Scientist: The target is a TfoX N-terminal domain-containing protein from Alphaproteobacteria.

Target sequence: MAIDEELSARVRDRLEGLEGLGEKKMFGGLCFLVNGHMVVAVSRRKSGEGSYLFRIGKENADAAKKLGRSEPMVHGGRKMSGFYYVDADDVSDAHFEEWISVAVENAFSLPPKA

Starting nanobody, numbered sequentially along the chain: EVQLVESGGGLVQPGGSLTLSCAASGSISKISFAAWYRQAPGKKRELVAEIDSRGPLDVMDSVKGRFTISRDNAKNSVYLQMNSLRAEDTAVYYCAALTITDDDEPYFHWGQGTLVTVSS

Folding the sequences together gives this model.
Amino acid sequence: MAIDEELSARVRDRLEGLEGLGEKKMFGGLCFLVNGHMVVAVSRRKSGEGSYLFRIGKENADAAKKLGRSEPMVHGGRKMSGFYYVDADDVSDAHFEEWISVAVENAFSLPPKA
Amino acid sequence: EVQLVESGGGLVQPGGSLTLSCAASGSISKISFAAWYRQAPGKKRELVAEIDSRGPLDVMDSVKGRFTISRDNAKNSVYLQMNSLRAEDTAVYYCAALTITDDDEPYFHWGQGTLVTVSS
């Protein structure tokens, strides 16, 4: 089980230079954090599907609706309204930039996490 | 605070089966991503199986067809069904999880591990 280096590098390059940037290997993928807050997690299944899980925050659900081509994270029938799955192999460069910008803004809006 | 509690480890003969459980306790936080890792003495910890909110993601090649990861969201629990166990499966098995609070805050956790010994 290996981290998809191309997807991870795309995110790392976009986030390079941000104050408080961190990474955590988890679950066959890589999670990027700012001041301890999740921004995006990147994974690829062995069947070949690449996914981003963006944390954009509950306040930004309208941005997800406007961007489309995403699925809210659901647990036990409950929508986790600040988290969205996006198909990493089907997202345009423009939409990727919009998703990650909203996620970064959300992370910076929160008090630092230990 | 969330604690991950593994159970179900023990001594089993080659060819036997065990079911490992991992439960998040002491919180209403929901397991979103979870994985089982194992570490044999003198070896690196290795990823065994993983599951996300949409279902199983992957299982390591050497246990494919023998181990199955699953979840029970009502019990906020993740399971590893281990069949056709072999001596090389002997290790401490760890649960790791990402939990999400009602305030959408994710937290990463490791369990303390449960020992599986496969020996005749």

All structures and effects on binding here are computational predictions, not measurements.

The first candidate is L98M, in the binder's CDR3, where leucine rests against target F27. How does it alter the interaction?

Colleague: The predicted interaction is enhanced, so this becomes the reference, the design to beat. Methionine keeps target F27 and also reaches M38, probably because its longer, flexible chain spans the hydrophobic patch.

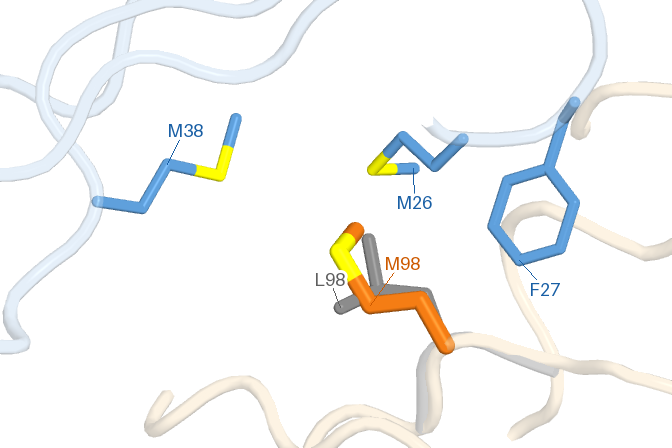
L98M beside target M26, F27 and M38, with the old side chain gray, the new one orange and target residues blue. In every panel, a dashed line is a polar contact in that particular model; the description keeps to bonds found in a majority of the models.

Scientist: CDR1's A35 also lies against target F27. True or false: A35I would cost some binding.

Colleague: True, predicted binding drops. Isoleucine still meets target F27, but its branched bulk may fit poorly beside the ring.

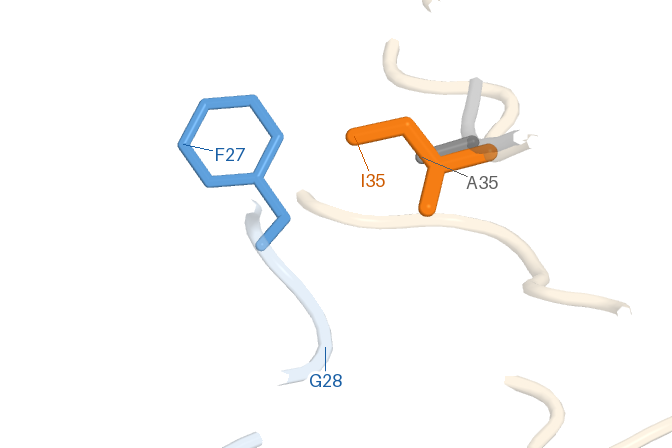
A35I with target F27 and G28.

Scientist: Next door, binder A34 only grazes target F27. Is A34V favorable?

Colleague: No, it is predicted to be unfavorable. Valine makes no lasting target contact, and binder M98 loses target M38, so the extra volume may act indirectly, shifting nearby residues.

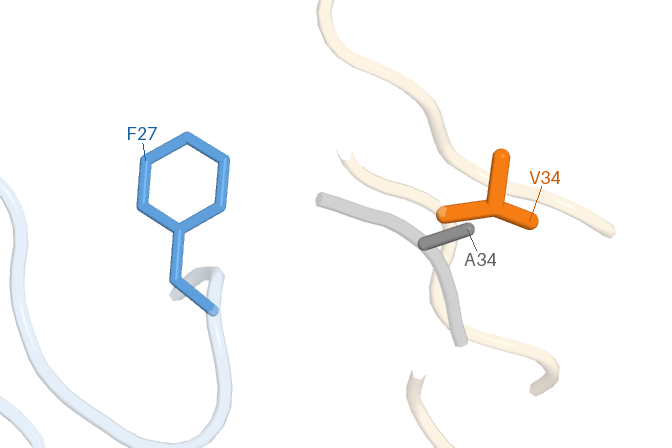
A34V with target F27.

Scientist: E105 in CDR3 forms salt bridges with target R55 and K113 and a hydrogen bond with H37. Is E105W predicted to be the better binder?

Colleague: No, far worse, and the binder can no longer be placed reliably. Tryptophan is bulky and uncharged, so it presumably cannot replace a carboxylate among those basic side chains.

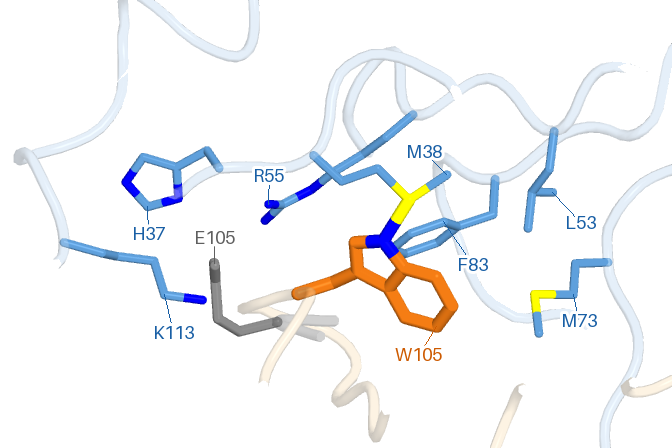
E105W with target H37, R55 and K113 among the surrounding residues.

Scientist: CDR3's A96 just brushes target F27. Any binding penalty from A96V?

Colleague: Yes, a large predicted penalty. There is no trustworthy bound structure to explain it, though the position may have room for only a methyl group.

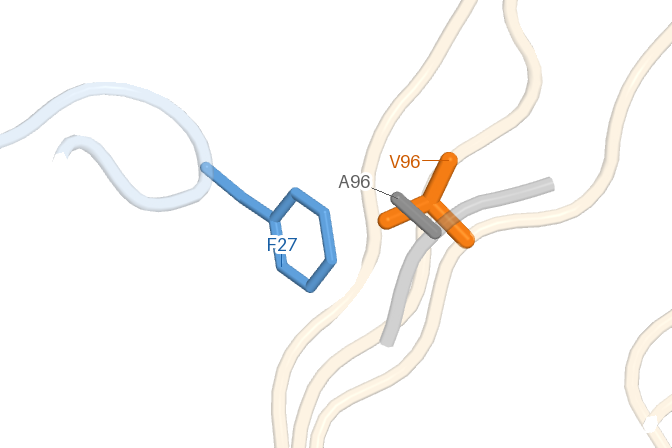
A96V with target F27.

Scientist: R54 in CDR2 hydrogen-bonds to target S51 and leans on Y85. Its backbone bonds to target R45, though their positive charges sit close. What does R54G do?

Colleague: It diminishes the predicted interaction. Glycine holds no stable contact, and binder S53 loses target M73 and Y85. Arginine's support for this loop seems to outweigh any repulsion.

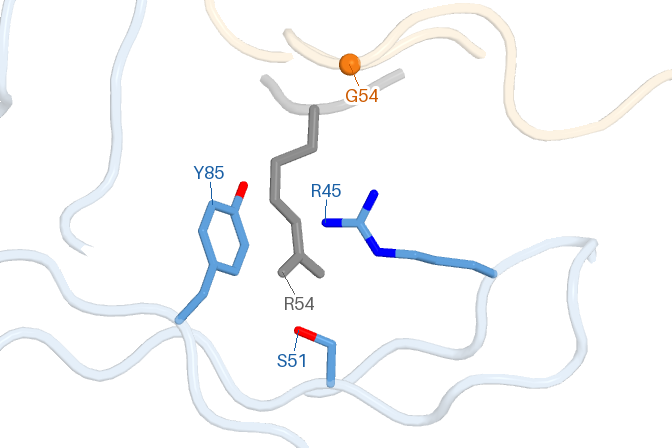
R54G with target R45, S51 and Y85.

Scientist: The backbone of CDR1's I31 bonds to target H75, while CDR2's L57 touches target R45 and shares a backbone hydrogen bond with K46. True or false: I31F/L57T would cost binding.

Colleague: True, the predicted loss is large. Phenylalanine retains the bond to target H75, while threonine gives up leucine's contacts. That suggests a loosened CDR2, but neither mutation is tested alone.

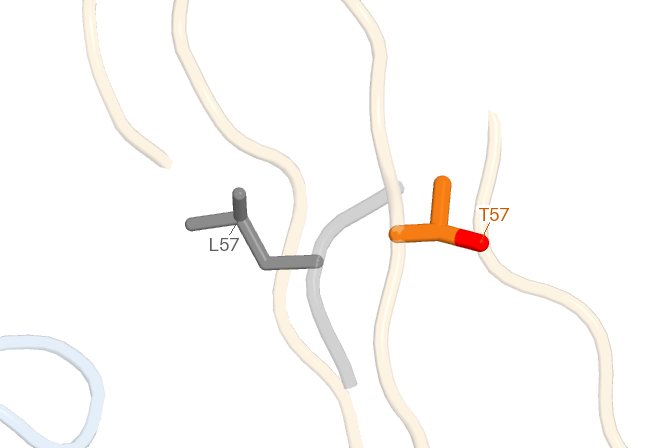
L57T, with the old binder laid onto the new pose and no target residue near enough to draw.

Scientist: R54E/P106W reverses the binder's charge beside target R45, S51 and Y85. It also replaces a CDR3 proline that nestles against target M38, R55 and F83 and bonds to K113 through its backbone. Is that favorable?

Colleague: No, it is predicted to be highly unfavorable, with no dependable placement of the binder. Tryptophan might crowd the proline's site, or glutamate might disrupt CDR2; their effects cannot be separated.

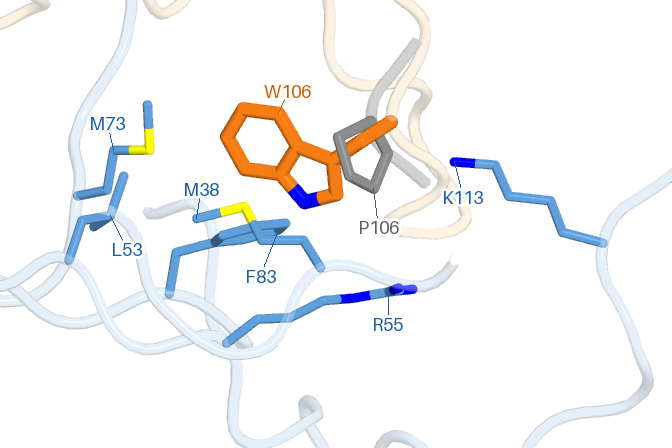
P106W laid onto the earlier design's pose, near target M38, R55, F83 and K113.

Scientist: CDR2's P56 hardly reaches target R45. Is P56G predicted to bind better?

Colleague: Yes, better, and the reference now carries L98M/P56G. Glycine's backbone hydrogen-bonds to target R45, which also gains a salt bridge with binder E50. Removing the rigid proline ring probably lets the loop settle around that arginine.

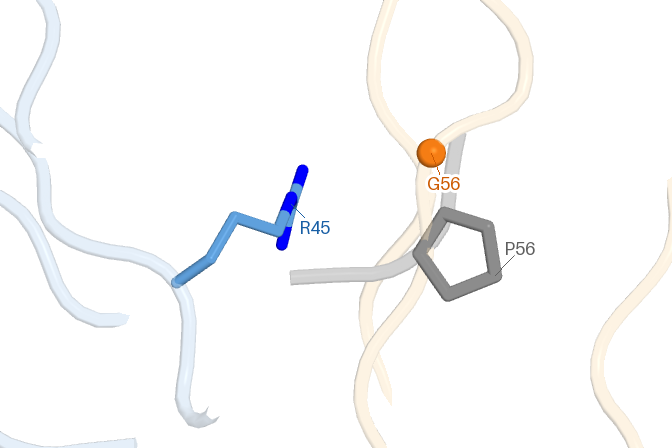
P56G with target R45.

Scientist: Back to binder A35, against target F27. Any penalty from A35M?

Colleague: Yes, a heavy one in the prediction. Methionine touches target M26 as well as F27, but binder L47 and E50 lose F27, and E50 loses its salt bridge. As with isoleucine, added bulk seems to disturb the fit around the ring.

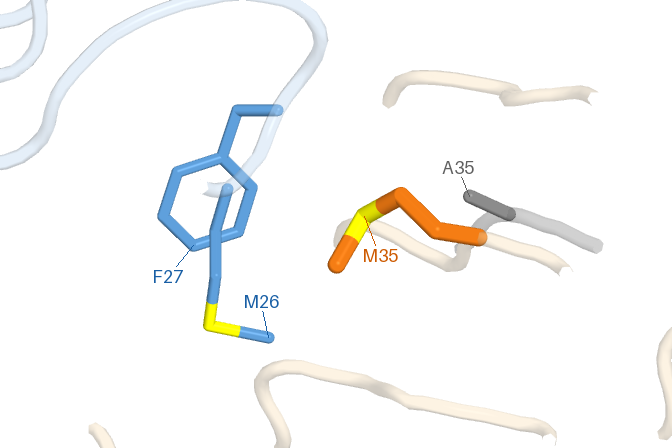
A35M with target M26 and F27.

Scientist: In this reference, binder R54 rests on target Y85. How does R54S change the interaction?

Colleague: The computed interaction is greatly diminished. Serine only skims target V74, and binder S53 trades target M73 and Y85 for the V74 backbone. As with glycine, the loop appears to miss arginine's long side chain.

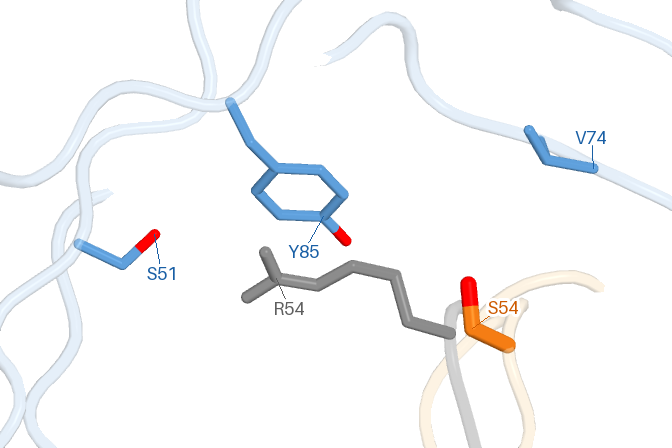
R54S with target S51, V74 and Y85.

Scientist: CDR2's D58 forms a salt bridge with target R45, touches M1 and K46, and bonds to the K46 backbone. True or false: D58E would cost binding.

Colleague: True, some predicted binding is lost. Glutamate keeps the bond to target K46, but neither it nor binder E50 forms a salt bridge with R45. One extra methylene probably misplaces the charge.

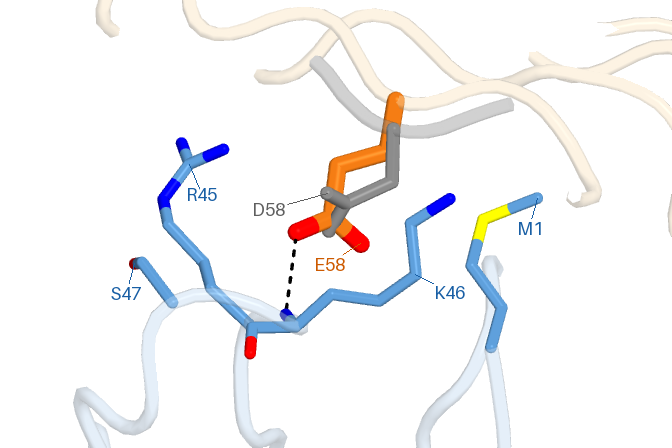
D58E with target M1, R45, K46 and S47.

Scientist: CDR1's S32 makes glancing contact with target H75. CDR2's E50 touches target M1 and F27 and pairs with R45. Is S32A/E50D favorable?

Colleague: Yes, it is predicted to be favorable, and both mutations join the reference. Alanine sits against target M73, aspartate keeps F27 without the R45 salt bridge, and binder R54 pairs with target E71. Smaller side chains may allow better seating, though neither mutation can be credited alone.

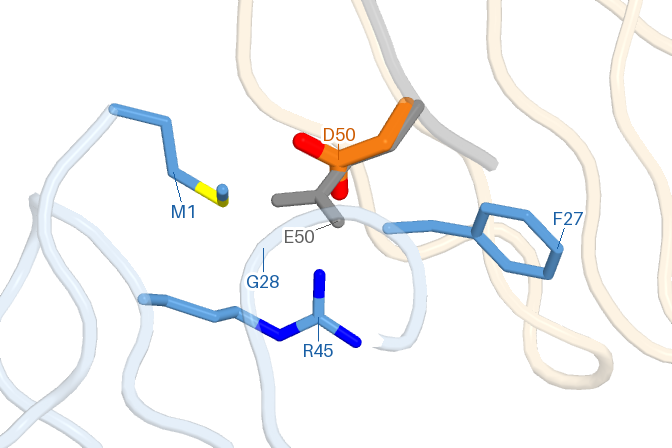
E50D with target M1, F27, G28 and R45.

Scientist: Binder D50 now borders target F27, and binder D58 holds target K46 by packing and a hydrogen bond. Is D50F/D58Q predicted to be better?

Colleague: No, far worse. Both positions still touch those partners, but glutamine lacks the hydrogen bond, and binder R54, G56 and V59 lose theirs to target S51, R45 and K46. Either larger side chain could be displacing CDR2.

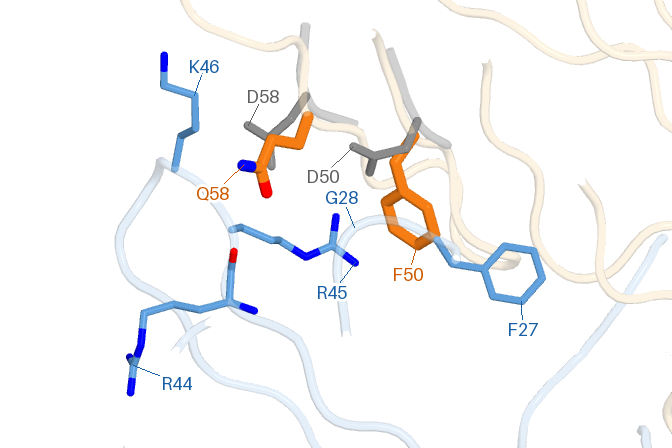
D50F/D58Q with target F27, G28, R44, R45 and K46.

Scientist: Binder R54 now engages target S51, E71 and Y85. Any penalty from R54S in this setting?

Colleague: Yes, a penalty is predicted here too. Serine surrenders those contacts and scarcely reaches target V74, so it is probably just too short.

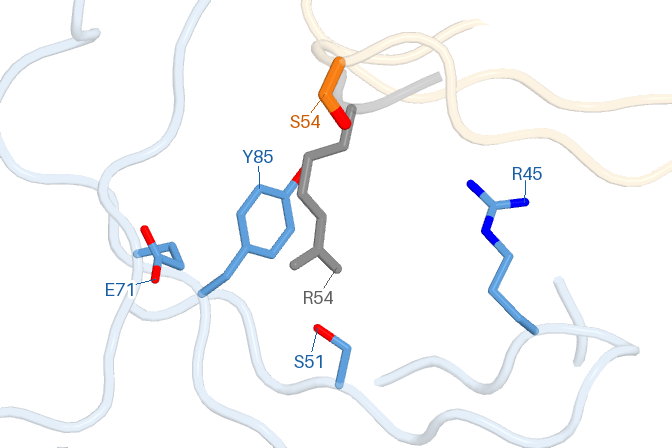
R54S with target R45, S51, E71 and Y85.

Scientist: CDR3's D104 hydrogen-bonds to the backbone of target S81 and, through its own backbone, to target R55. What does D104I do?

Colleague: It weakens the modelled interaction. Isoleucine merely grazes target R55 and F83. Binder D102 takes over target S81, but binder P106 and Y107 let go of K113, suggesting that aspartate helps position the loop.

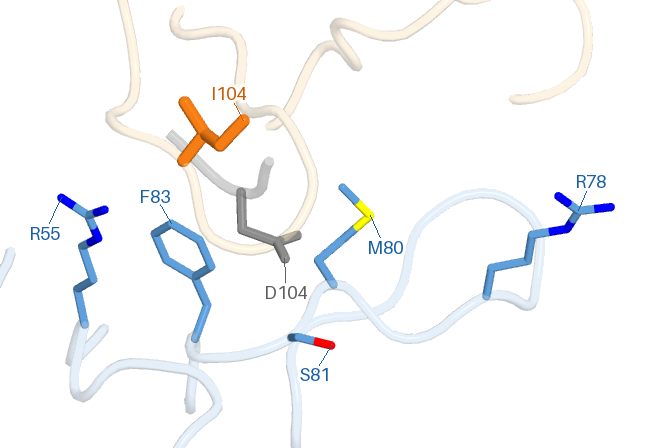
D104I with target R55, R78, M80, S81 and F83.

Scientist: Binder D58 bonds to the backbone of target K46. True or false: D58W would cost binding.

Colleague: True, predicted binding falls sharply. Tryptophan lies against target M1 and K46, but the hydrogen bonds from binder positions 58 and 59 to K46 disappear. Extra packing seems a poor substitute for a short, well-placed polar group.

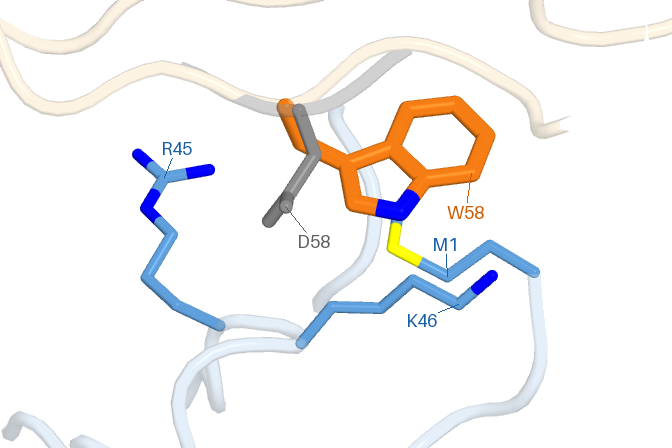
D58W with target M1, R45 and K46.

Scientist: CDR2's D52 forms a salt bridge with target R45. Is D52T favorable?

Colleague: No, it is computed to be very unfavorable. Threonine makes only faint contact with target R45 and Y85, and binder G56 loses its bond to R45. The negative charge probably holds that arginine against the loop.

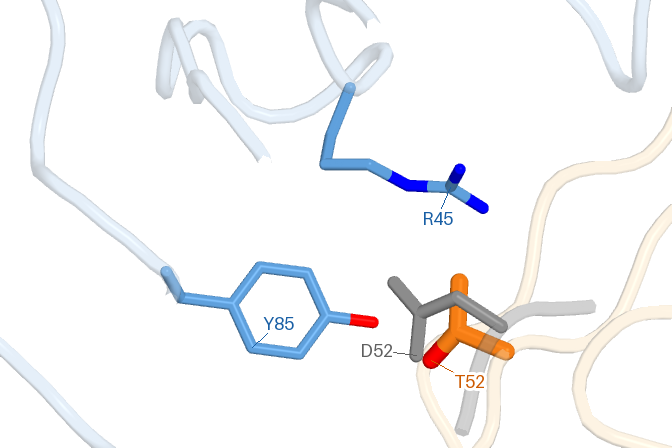
D52T with target R45 and Y85.

Scientist: CDR1's K30 lies against target H75. Is K30S predicted to be the better binder?

Colleague: No, it is predicted to be comparable, so the reference stays. Serine touches and hydrogen-bonds to target H75 while binder N73 loses both interactions, an exchange that may even out.

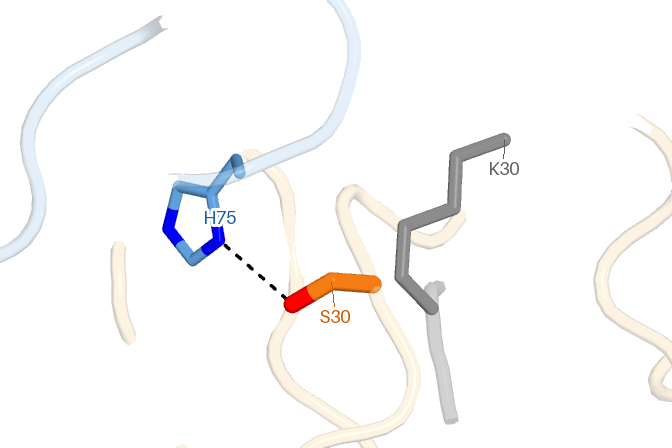
K30S with target H75.

Scientist: Which design comes out best overall?

Colleague: The one carrying S32A/E50D/P56G/L98M. It is predicted to bind far better than the starting nanobody, with a confidently modelled interface.

Final sequence: EVQLVESGGGLVQPGGSLTLSCAASGSISKIAFAAWYRQAPGKKRELVADIDSRGGLDVMDSVKGRFTISRDNAKNSVYLQMNSLRAEDTAVYYCAAMTITDDDEPYFHWGQGTLVTVSS

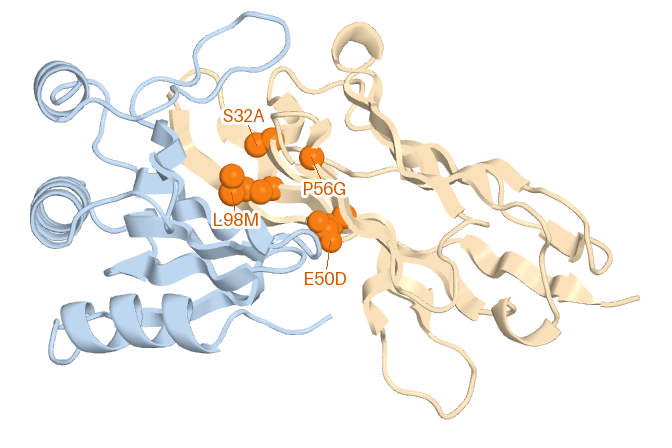
The final complex, with the target pale blue, the binder pale orange and side chains that differ from the start as orange spheres.

Scientist: What does this target want from a binder?

Colleague: The predictions favor a close fit around target F27, supplied by binder F33, M98 and F108, with small alanines at 35 and 96 and at neighboring 34. They favor acids facing the target's basic residues: binder D52 for R45, and binder E105 for R55 and K113.

In CDR2, they favor a long arginine at 54 reaching target E71 and Y85, a flexible glycine at 56, and a short aspartate at 58 for the target K46 backbone. Binder A32 and D50 are supported as a pair. In CDR3, aspartate suits 104, and proline is the safer choice at 106, though its replacement is tested only with another mutation. Binder position 30 accepts lysine or serine.

The predictions argue against adding bulk around target F27, removing the acids at binder 52, 104 or 105, shortening 54 or lengthening 58. An added contact tends not to pay when neighboring hydrogen bonds and salt bridges are lost with it.